# A nanobody against the mRNA interferase MqsR

Target, MqsR from Pseudomonadota: MEKGTPHCKLPVVKALVEAGQVRATASAFSGARDLGIDDLDGMCAVVLALTGADFYKSMTTHADHRVWQDVYRGKTPCGDEVYLKLTVIDGVLIVSFKEL

Starting nanobody, numbered sequentially along the chain: QVQLVESGGGLVQAGDSLRLSCAASGRSGIVLGDGWFRQALGKEREFVAVIFRETGVTYYTDSVKGRFTISRDNAKNTVYLQMNSLKPEDTAVYYCARKVLKGLRLVYEPEAYHYWGQGTQVTVSS

This is the structural model for those sequences.
């Protein structure tokens, strides 16, 4: 399932990141490395730079239609476009971080 | 390279107010927030309050909620702690601290903060 509005408000996501309540999946770390970003700090810099205009869609997981993930089109400091998928589950979880 | 300078501490009576200031200078990378810790004699340094740079969201330790207010003036690069209804248990050295995006840790941990002021004494007599 998909929807055109964020499931979690971006200011709430950013506040959790600022508070250090953020982690990432192994696949997000792998995708970030392919984009020249080698740690969680670098991924968080991209999240903190997002705006509402960067929102793409919200979608449910295949495994559980009650779990929503928000997708943004972000940019690295070098200007590469990023498919960034995140959810709020005991802090922010960066689910995907990869080249668009 | 970053300097944090506290001011505004002093000796007051229970029920009084004080306003602490923390002026920041120098370059610190991506600033996440600025806040206050305090250390009473014989105790560990404890979290008091923080204000985040991007969102403006504030966090307070439970014992000061409703009495203390953290605020900032970005033009002056200064963070304030307004302390109302002071109690003898608020007696401590108050430290200003800056959190930057460099190894993320939880907001209430002293290790989450990378730059520290020298401290200012607040003494509240009964």
């Amino acid at each position: 399932m998909e929807k055109g509005t964020p499931h979690c408000k971006l200011p709430v996501v950013k506040a959790l990141v600022e508070a250090g309540q953020v982690r990432a999946t192994a696949s997000a770390f792998s995708g970030a490395r392919d984009l020249g970003i080698d740690d969680l700090d670098g991924m968080c810099a991209v999240v903190l730079a997002l705006t509402g205009a960067d929102f793409y869609k919200s979608m449910t997981t295949h495994a559980d239609h009650r779990v929503w993930q928000d997708v943004y089109r972000g940019k690295t400091p070098c200007g590469d476009e990023v498919y960034l998928k995140l959810t709020v589950i005991d802090g922010v979880l960066i689910v995907s971080f990869k080249e668009l | 390279q970053v300097q944090l300078v506290e001011s505004g501490g002093g000796l007051v009576q229970a029920g009084d107010s004080l306003r602490l200031s923390c002026a920041a200078s120098g370059r610190s990378g991506i600033v996440l927030g600025d806040g206050w810790f305090r250390q009473a004699l014989g105790k560990e340094r404890e979290f008091v309050a923080v204000i985040f740079r991007e969102t403006g969201v504030t966090y307070y330790t439970d014992s000061v909620k409703g009495r203390f207010t953290i605020s900032r003036d970005n033009a002056k690069n200064t963070v304030y702690l307004q302390m109302n209804s002071l109690k003898p248990e608020d007696t401590a050295v108050y430290y200003c601290a800056r959190k930057v995006l460099k190894g993320l840790r939880l907001v209430y941990e002293p290790e989450a903060y990378h730059y520290w002021g020298q401290g200012t004494q607040v003494t509240v007599s009964s």

All structures and all gains or losses in binding described here were computed, and none was checked by experiment.

## The CDR2 and CDR3 loops

The first variant combined p.Phe52Trp in the nanobody's CDR2 with p.Leu101Ser in CDR3, and predicted affinity fell sharply from that of the starting design. Phe52 had rested against target Glu18 and Ala19, and Leu101 against the helical target residues Asp41, Cys44 and Ala45. The variant could not be placed reliably on MqsR. Crowding by tryptophan and loss of hydrophobic contact with serine were both plausible causes.

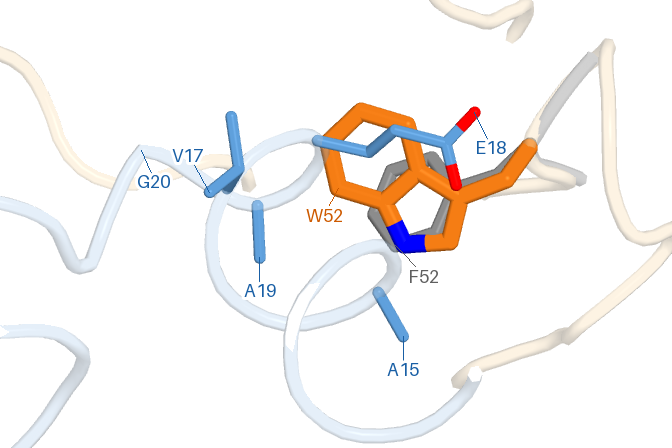
The p.Phe52Trp substitution laid onto the earlier pose, with the old side chain gray, the new one orange, and target residues including Glu18 and Ala19 blue. Throughout, dashed lines are the polar contacts of just the one model drawn; the discussion ignores those that don't recur across predictions.

On its own, p.Leu104Lys in CDR3 also came out far behind the start in the prediction. Leucine had lain against target Gly20, Leu40 and Cys44. No dependable binding geometry emerged with lysine, whose charge probably suited this largely nonpolar patch poorly.

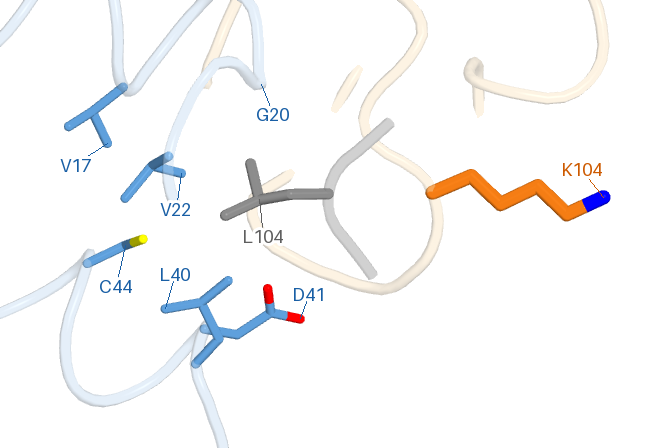
The p.Leu104Lys substitution near target Gly20, Val22, Leu40 and Cys44.

Pairing p.Arg105Glu with p.Leu106Ser in CDR3 decreased predicted affinity. Position 105 only grazed target Ala19 and Gly20, before and after. Leu106 had brushed those residues and target Gln21, whereas serine reached only Ala19, and nanobody Leu104 lost its contact with target Cys44. These peripheral residues may have helped position the loop, although the charge reversal and the loss of leucine could not be judged separately.

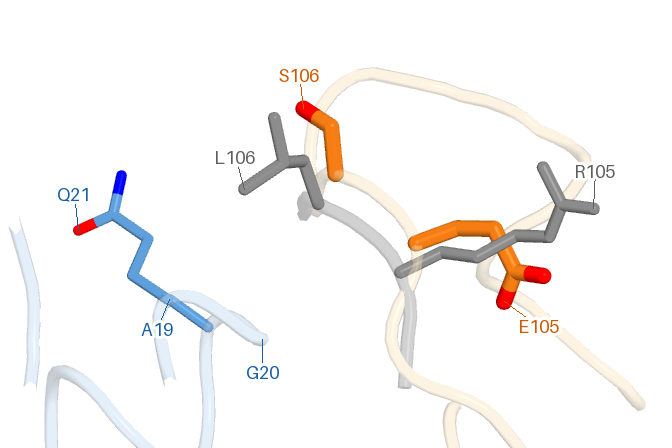
The p.Arg105Glu and p.Leu106Ser substitutions beside target Ala19, Gly20 and Gln21.

In CDR2, p.Glu54Gly came out behind the start in the prediction. Glutamate had leaned on target Lys14 and formed a salt bridge with it. Glycine kept only the backbone hydrogen bond to target Glu18, while neighboring nanobody Thr55 lost its own backbone bond to that residue. Losing the charge pair and loosening the loop probably both contributed.

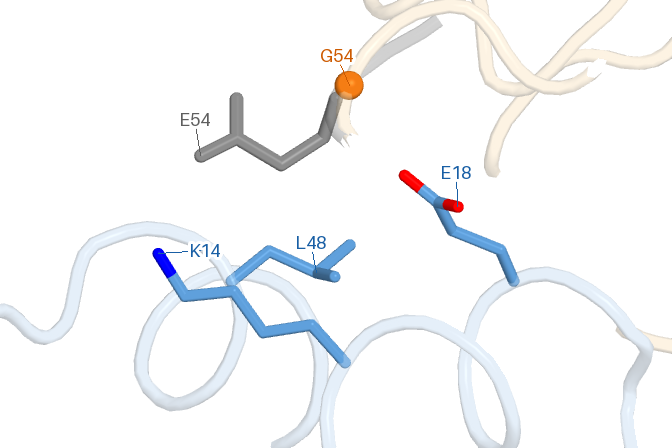
The p.Glu54Gly substitution with target Lys14, Glu18 and Leu48.

A large decrease in predicted affinity followed p.Lys102Thr in CDR3. Lysine had made only glancing contact with target Asp41, and the variant yielded no trustworthy complex. So light a contact did not explain the size of the loss, though longer-range charge attraction or loop shape may have mattered.

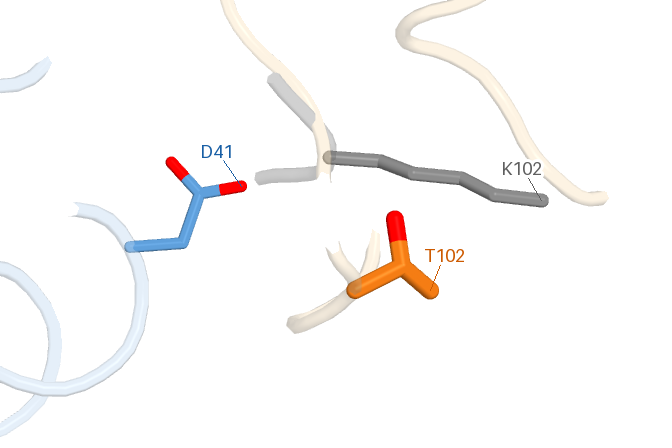
The p.Lys102Thr substitution near target Asp41.

The CDR2 pair p.Arg53Gly and p.Glu54Asp finished far behind the start in the prediction. Arg53 had only skimmed target Glu18, while Glu54 had supplied the salt bridge to target Lys14. How the variant would sit was uncertain. A more flexible backbone next to a shorter acid might have disturbed the loop's fit against the target helix.

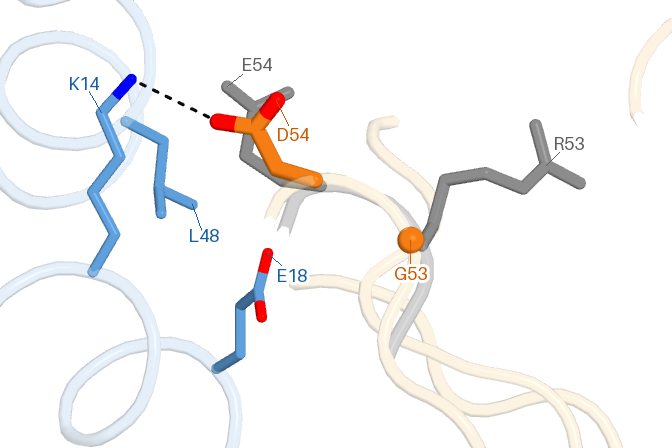
The p.Arg53Gly and p.Glu54Asp substitutions with target Lys14, Glu18 and Leu48.

With p.Tyr59Phe in CDR2 and p.Gly103Arg in CDR3, predicted affinity dropped steeply. Tyr59 had lightly touched target Ala19 and Gln21, and Gly103 had made a backbone hydrogen bond to target Asp41. The new model was too uncertain to give contacts. A bulky arginine could have disrupted CDR3, but removal of the tyrosine hydroxyl could not be excluded as a cause.

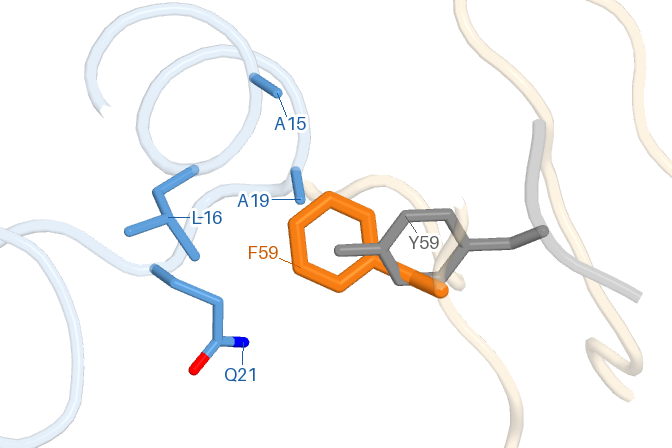
The p.Tyr59Phe substitution near target Ala15, Leu16, Ala19 and Gln21.

Combining p.Glu54Lys and p.Val57Phe in CDR2 greatly decreased predicted affinity. Glu54 had paired with target Lys14, and Val57 had fitted against target Ala15. No reliable arrangement was found for the variant, so repulsion between the lysines and crowding by phenylalanine remained inferences.

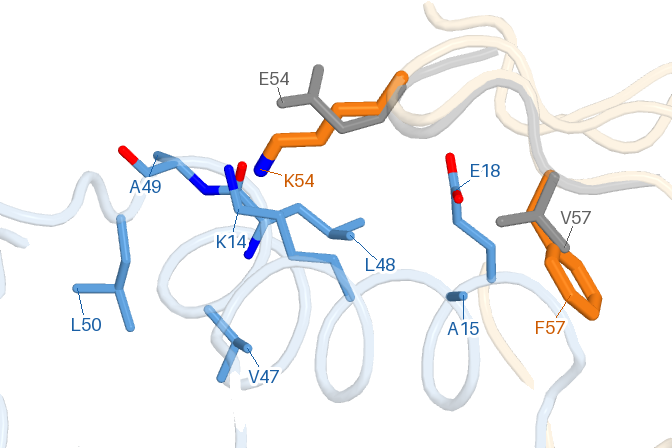
The p.Glu54Lys and p.Val57Phe substitutions laid onto the earlier pose, near target Lys14, Ala15 and Glu18.

Another variant joined p.Glu54Lys to p.Leu101His and came out far behind in the prediction. It reversed the charge facing target Lys14 and put a polar ring where leucine had covered target Asp41, Cys44 and Ala45. Its binding geometry was unresolved, and either change could have been responsible. The starting nanobody remained the best design so far.

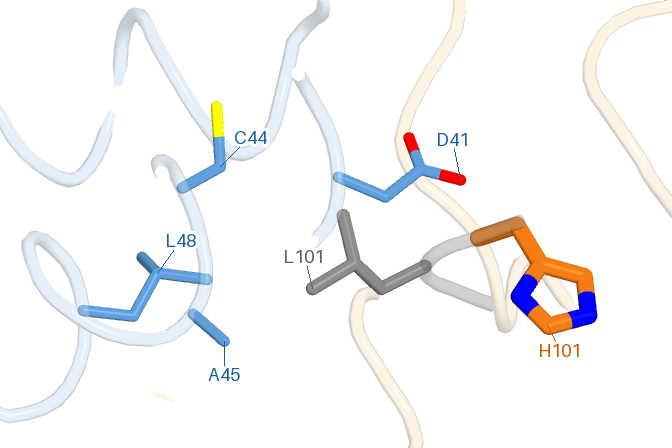
The p.Leu101His substitution laid onto the earlier pose, with target Asp41, Cys44, Ala45 and Leu48.

## Around target Lys14 and Glu18

At the base of CDR3, p.Lys99Arg increased predicted affinity over the start. Lysine had rested on target Ala19, whereas arginine hydrogen-bonded to the backbone of target Glu18. In CDR2, Phe52 gained contact with target Ala15, and Arg53 gained a backbone hydrogen bond to target Glu18. Arginine's longer reach and guanidinium group probably suited an exposed carbonyl near the end of the target helix. This variant became the best design so far, and Arg99 was carried forward.

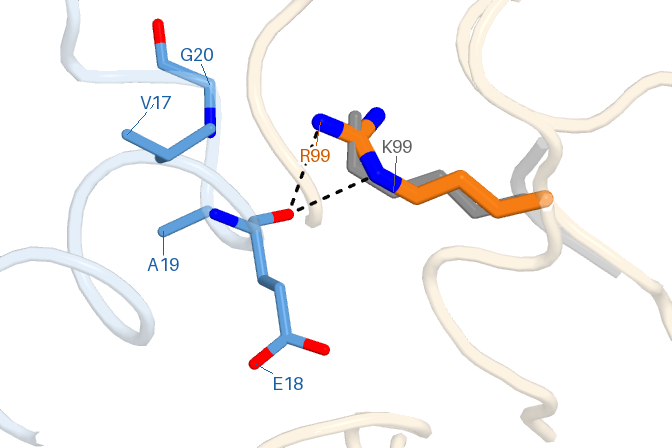
The p.Lys99Arg substitution with target Val17, Glu18, Ala19 and Gly20.

On that background, p.Glu54Ser in CDR2 decreased predicted affinity. Serine preserved the backbone hydrogen bond to target Glu18 but gave up both the packing and the salt bridge with target Lys14. Nanobody Val57 lost contact with target Ala15, although Leu104 in CDR3 regained a contact with target Gly20 that had disappeared with p.Lys99Arg. As with glycine, the backbone bond seemed insufficient without the long acidic side chain.

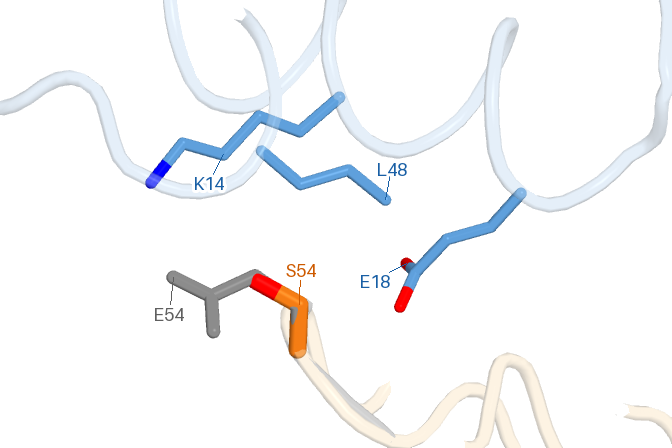
The p.Glu54Ser substitution beside target Lys14, Glu18 and Leu48.

The CDR1 substitution p.Leu32Tyr came out far behind the best design so far in the prediction. Leucine had been only marginally in contact with target Glu18 and Leu48, and the tyrosine variant had no well-defined placement. Those contacts did not account for the loss, though there may have been too little room for an aromatic ring.

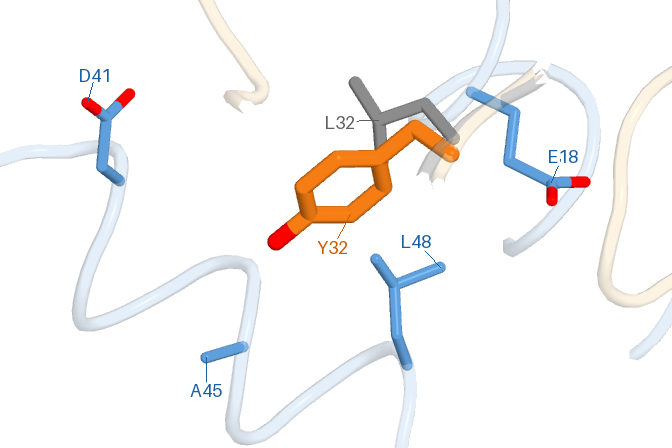
The p.Leu32Tyr substitution laid onto the earlier pose, with target Glu18, Asp41, Ala45 and Leu48.

Predicted affinity decreased sharply when p.Glu54Asp alone was added to the Arg99 design. Aspartate kept the salt bridge to target Lys14 and the backbone bond to target Glu18, but it no longer packed against the lysine and brought its negative charge close to that glutamate. Nanobody Arg53 lost its backbone bond to target Glu18, and nanobody Val57 and Val107 lost their packing against target Ala15 and Ala19, respectively. Nanobody Leu104 regained contact with target Gly20. Repulsion from the shorter acid could explain why this conservative change fared worse than serine, which removed the charge entirely.

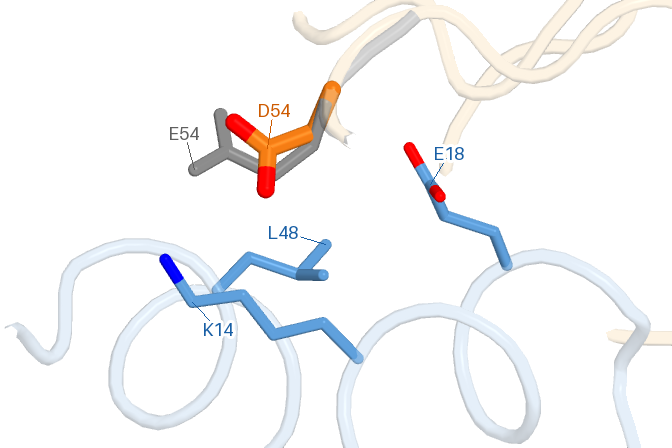
The p.Glu54Asp substitution with target Lys14, Glu18 and Leu48.

Together, p.Leu32Arg in CDR1 and p.Thr55Ala in CDR2 fell far behind in the prediction. Leu32 had only brushed the target, but Thr55 had nestled against target Lys14, Ala15 and Glu18, hydrogen-bonding to the last through both backbone and side chain. No credible complex was obtained. Loss of the threonine hydroxyl was a plausible cause, as was a large charged residue at position 32.

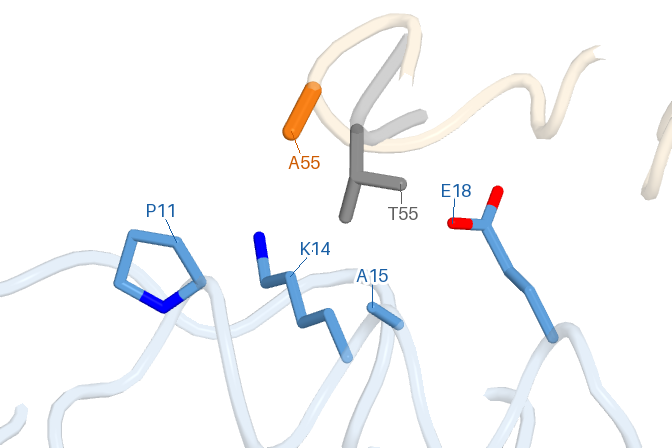
The p.Thr55Ala substitution laid onto the earlier pose, with target Pro11, Lys14, Ala15 and Glu18.

## CDR3 and the target loop at Gly20 and Gln21

The p.Leu104Phe variant had lower predicted affinity than the Arg99 design. Leucine had contacted target Leu40 and Cys44, and phenylalanine extended this to target Gly20, Val22 and Asp41. However, nanobody Val107 lost both its packing and its backbone-to-backbone hydrogen bond with target Ala19, and nanobody Val57 lost contact with target Ala15. The larger ring appeared to gain local contact at the expense of the fit elsewhere.

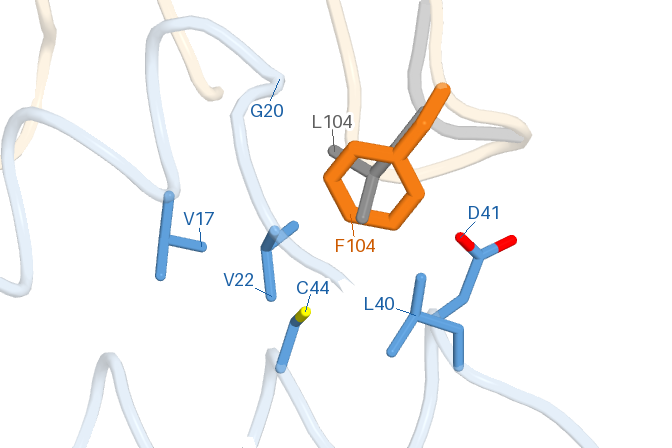
The p.Leu104Phe substitution among target Gly20, Val22, Leu40, Asp41 and Cys44.

Predicted affinity was essentially unchanged by p.Leu106Phe. Leucine had skirted target Ala19, Gly20 and Gln21, while phenylalanine settled against Gln21. Extra contact with a polar residue at the edge of the site apparently added little, and the substitution was not kept.

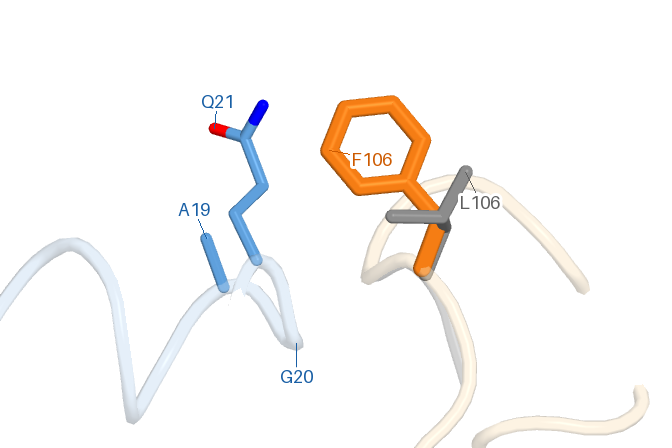
The p.Leu106Phe substitution beside target Ala19, Gly20 and Gln21.

A variant carrying p.Gly103Asn and p.Val107Ala came out ahead of the Arg99 design in the prediction. Asn103 retained glycine's backbone hydrogen bond to target Asp41, and Ala107 retained valine's backbone bond and packing with target Ala19. The differences lay elsewhere. Nanobody Leu104 shifted from target Leu40 and Cys44 to target Gly20 and Val22, and gained a backbone hydrogen bond to target Asp41. Nanobody Leu106 came to rest on target Gln21, while nanobody Phe52 lost contact with target Ala15. The pair seemed to reseat CDR3, although neither substitution could be credited alone. Both were kept.

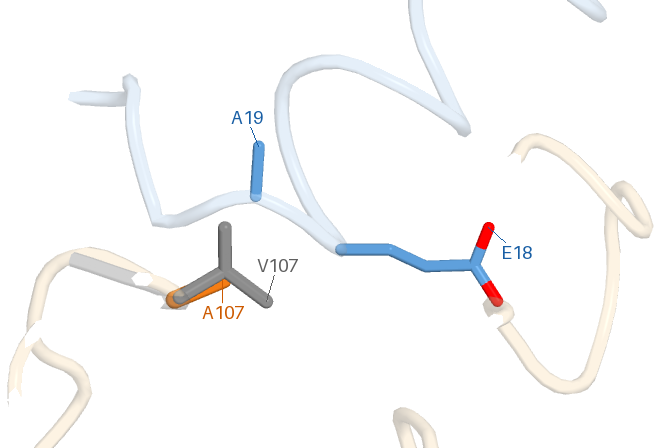
The p.Val107Ala substitution with target Glu18 and Ala19.

## The interface as a whole

The best design overall carried p.Lys99Arg, p.Gly103Asn and p.Val107Ala. Its predicted affinity was far above that of the start, and its interface was modelled with confidence.

Final nanobody: QVQLVESGGGLVQAGDSLRLSCAASGRSGIVLGDGWFRQALGKEREFVAVIFRETGVTYYTDSVKGRFTISRDNAKNTVYLQMNSLKPEDTAVYYCARRVLKNLRLAYEPEAYHYWGQGTQVTVSS

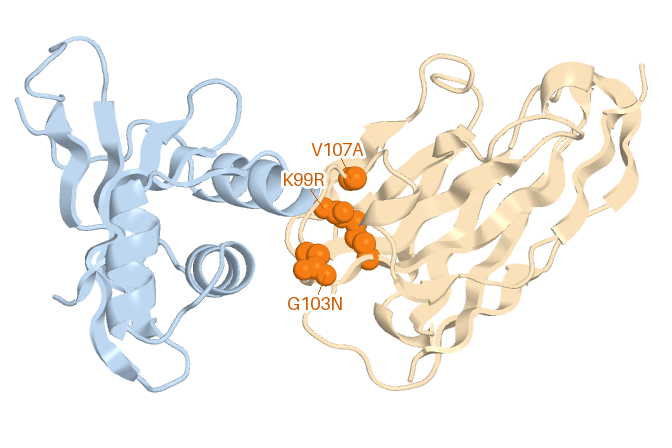
The whole final complex, with MqsR pale blue, the nanobody pale orange, and the side chains that differ from the start as orange spheres.

The predictions favored a binder that held the target helix from Lys14 to Ala19 with well-placed polar groups. Nanobody position 54 did best as glutamate, apparently long enough to pair with target Lys14 while keeping its charge away from target Glu18. Arginine was preferred to lysine at position 99, where it reached the target backbone. Nanobody Phe52, Thr55 and Val57 completed this face, and Leu101 covered the target helix bearing Asp41, though each was changed only alongside another residue.

Further along CDR3, the predictions favored keeping Lys102, a medium-sized hydrophobic residue such as leucine at 104, and Asn103 together with Ala107, with backbone hydrogen bonds to target Asp41 and Ala19. Position 106 accepted leucine or phenylalanine. They weighed against shortening or removing the acid at 54, placing a positive charge or an aromatic ring at 104, and treating lightly contacting residues such as nanobody Leu32 and Lys102 as free to change.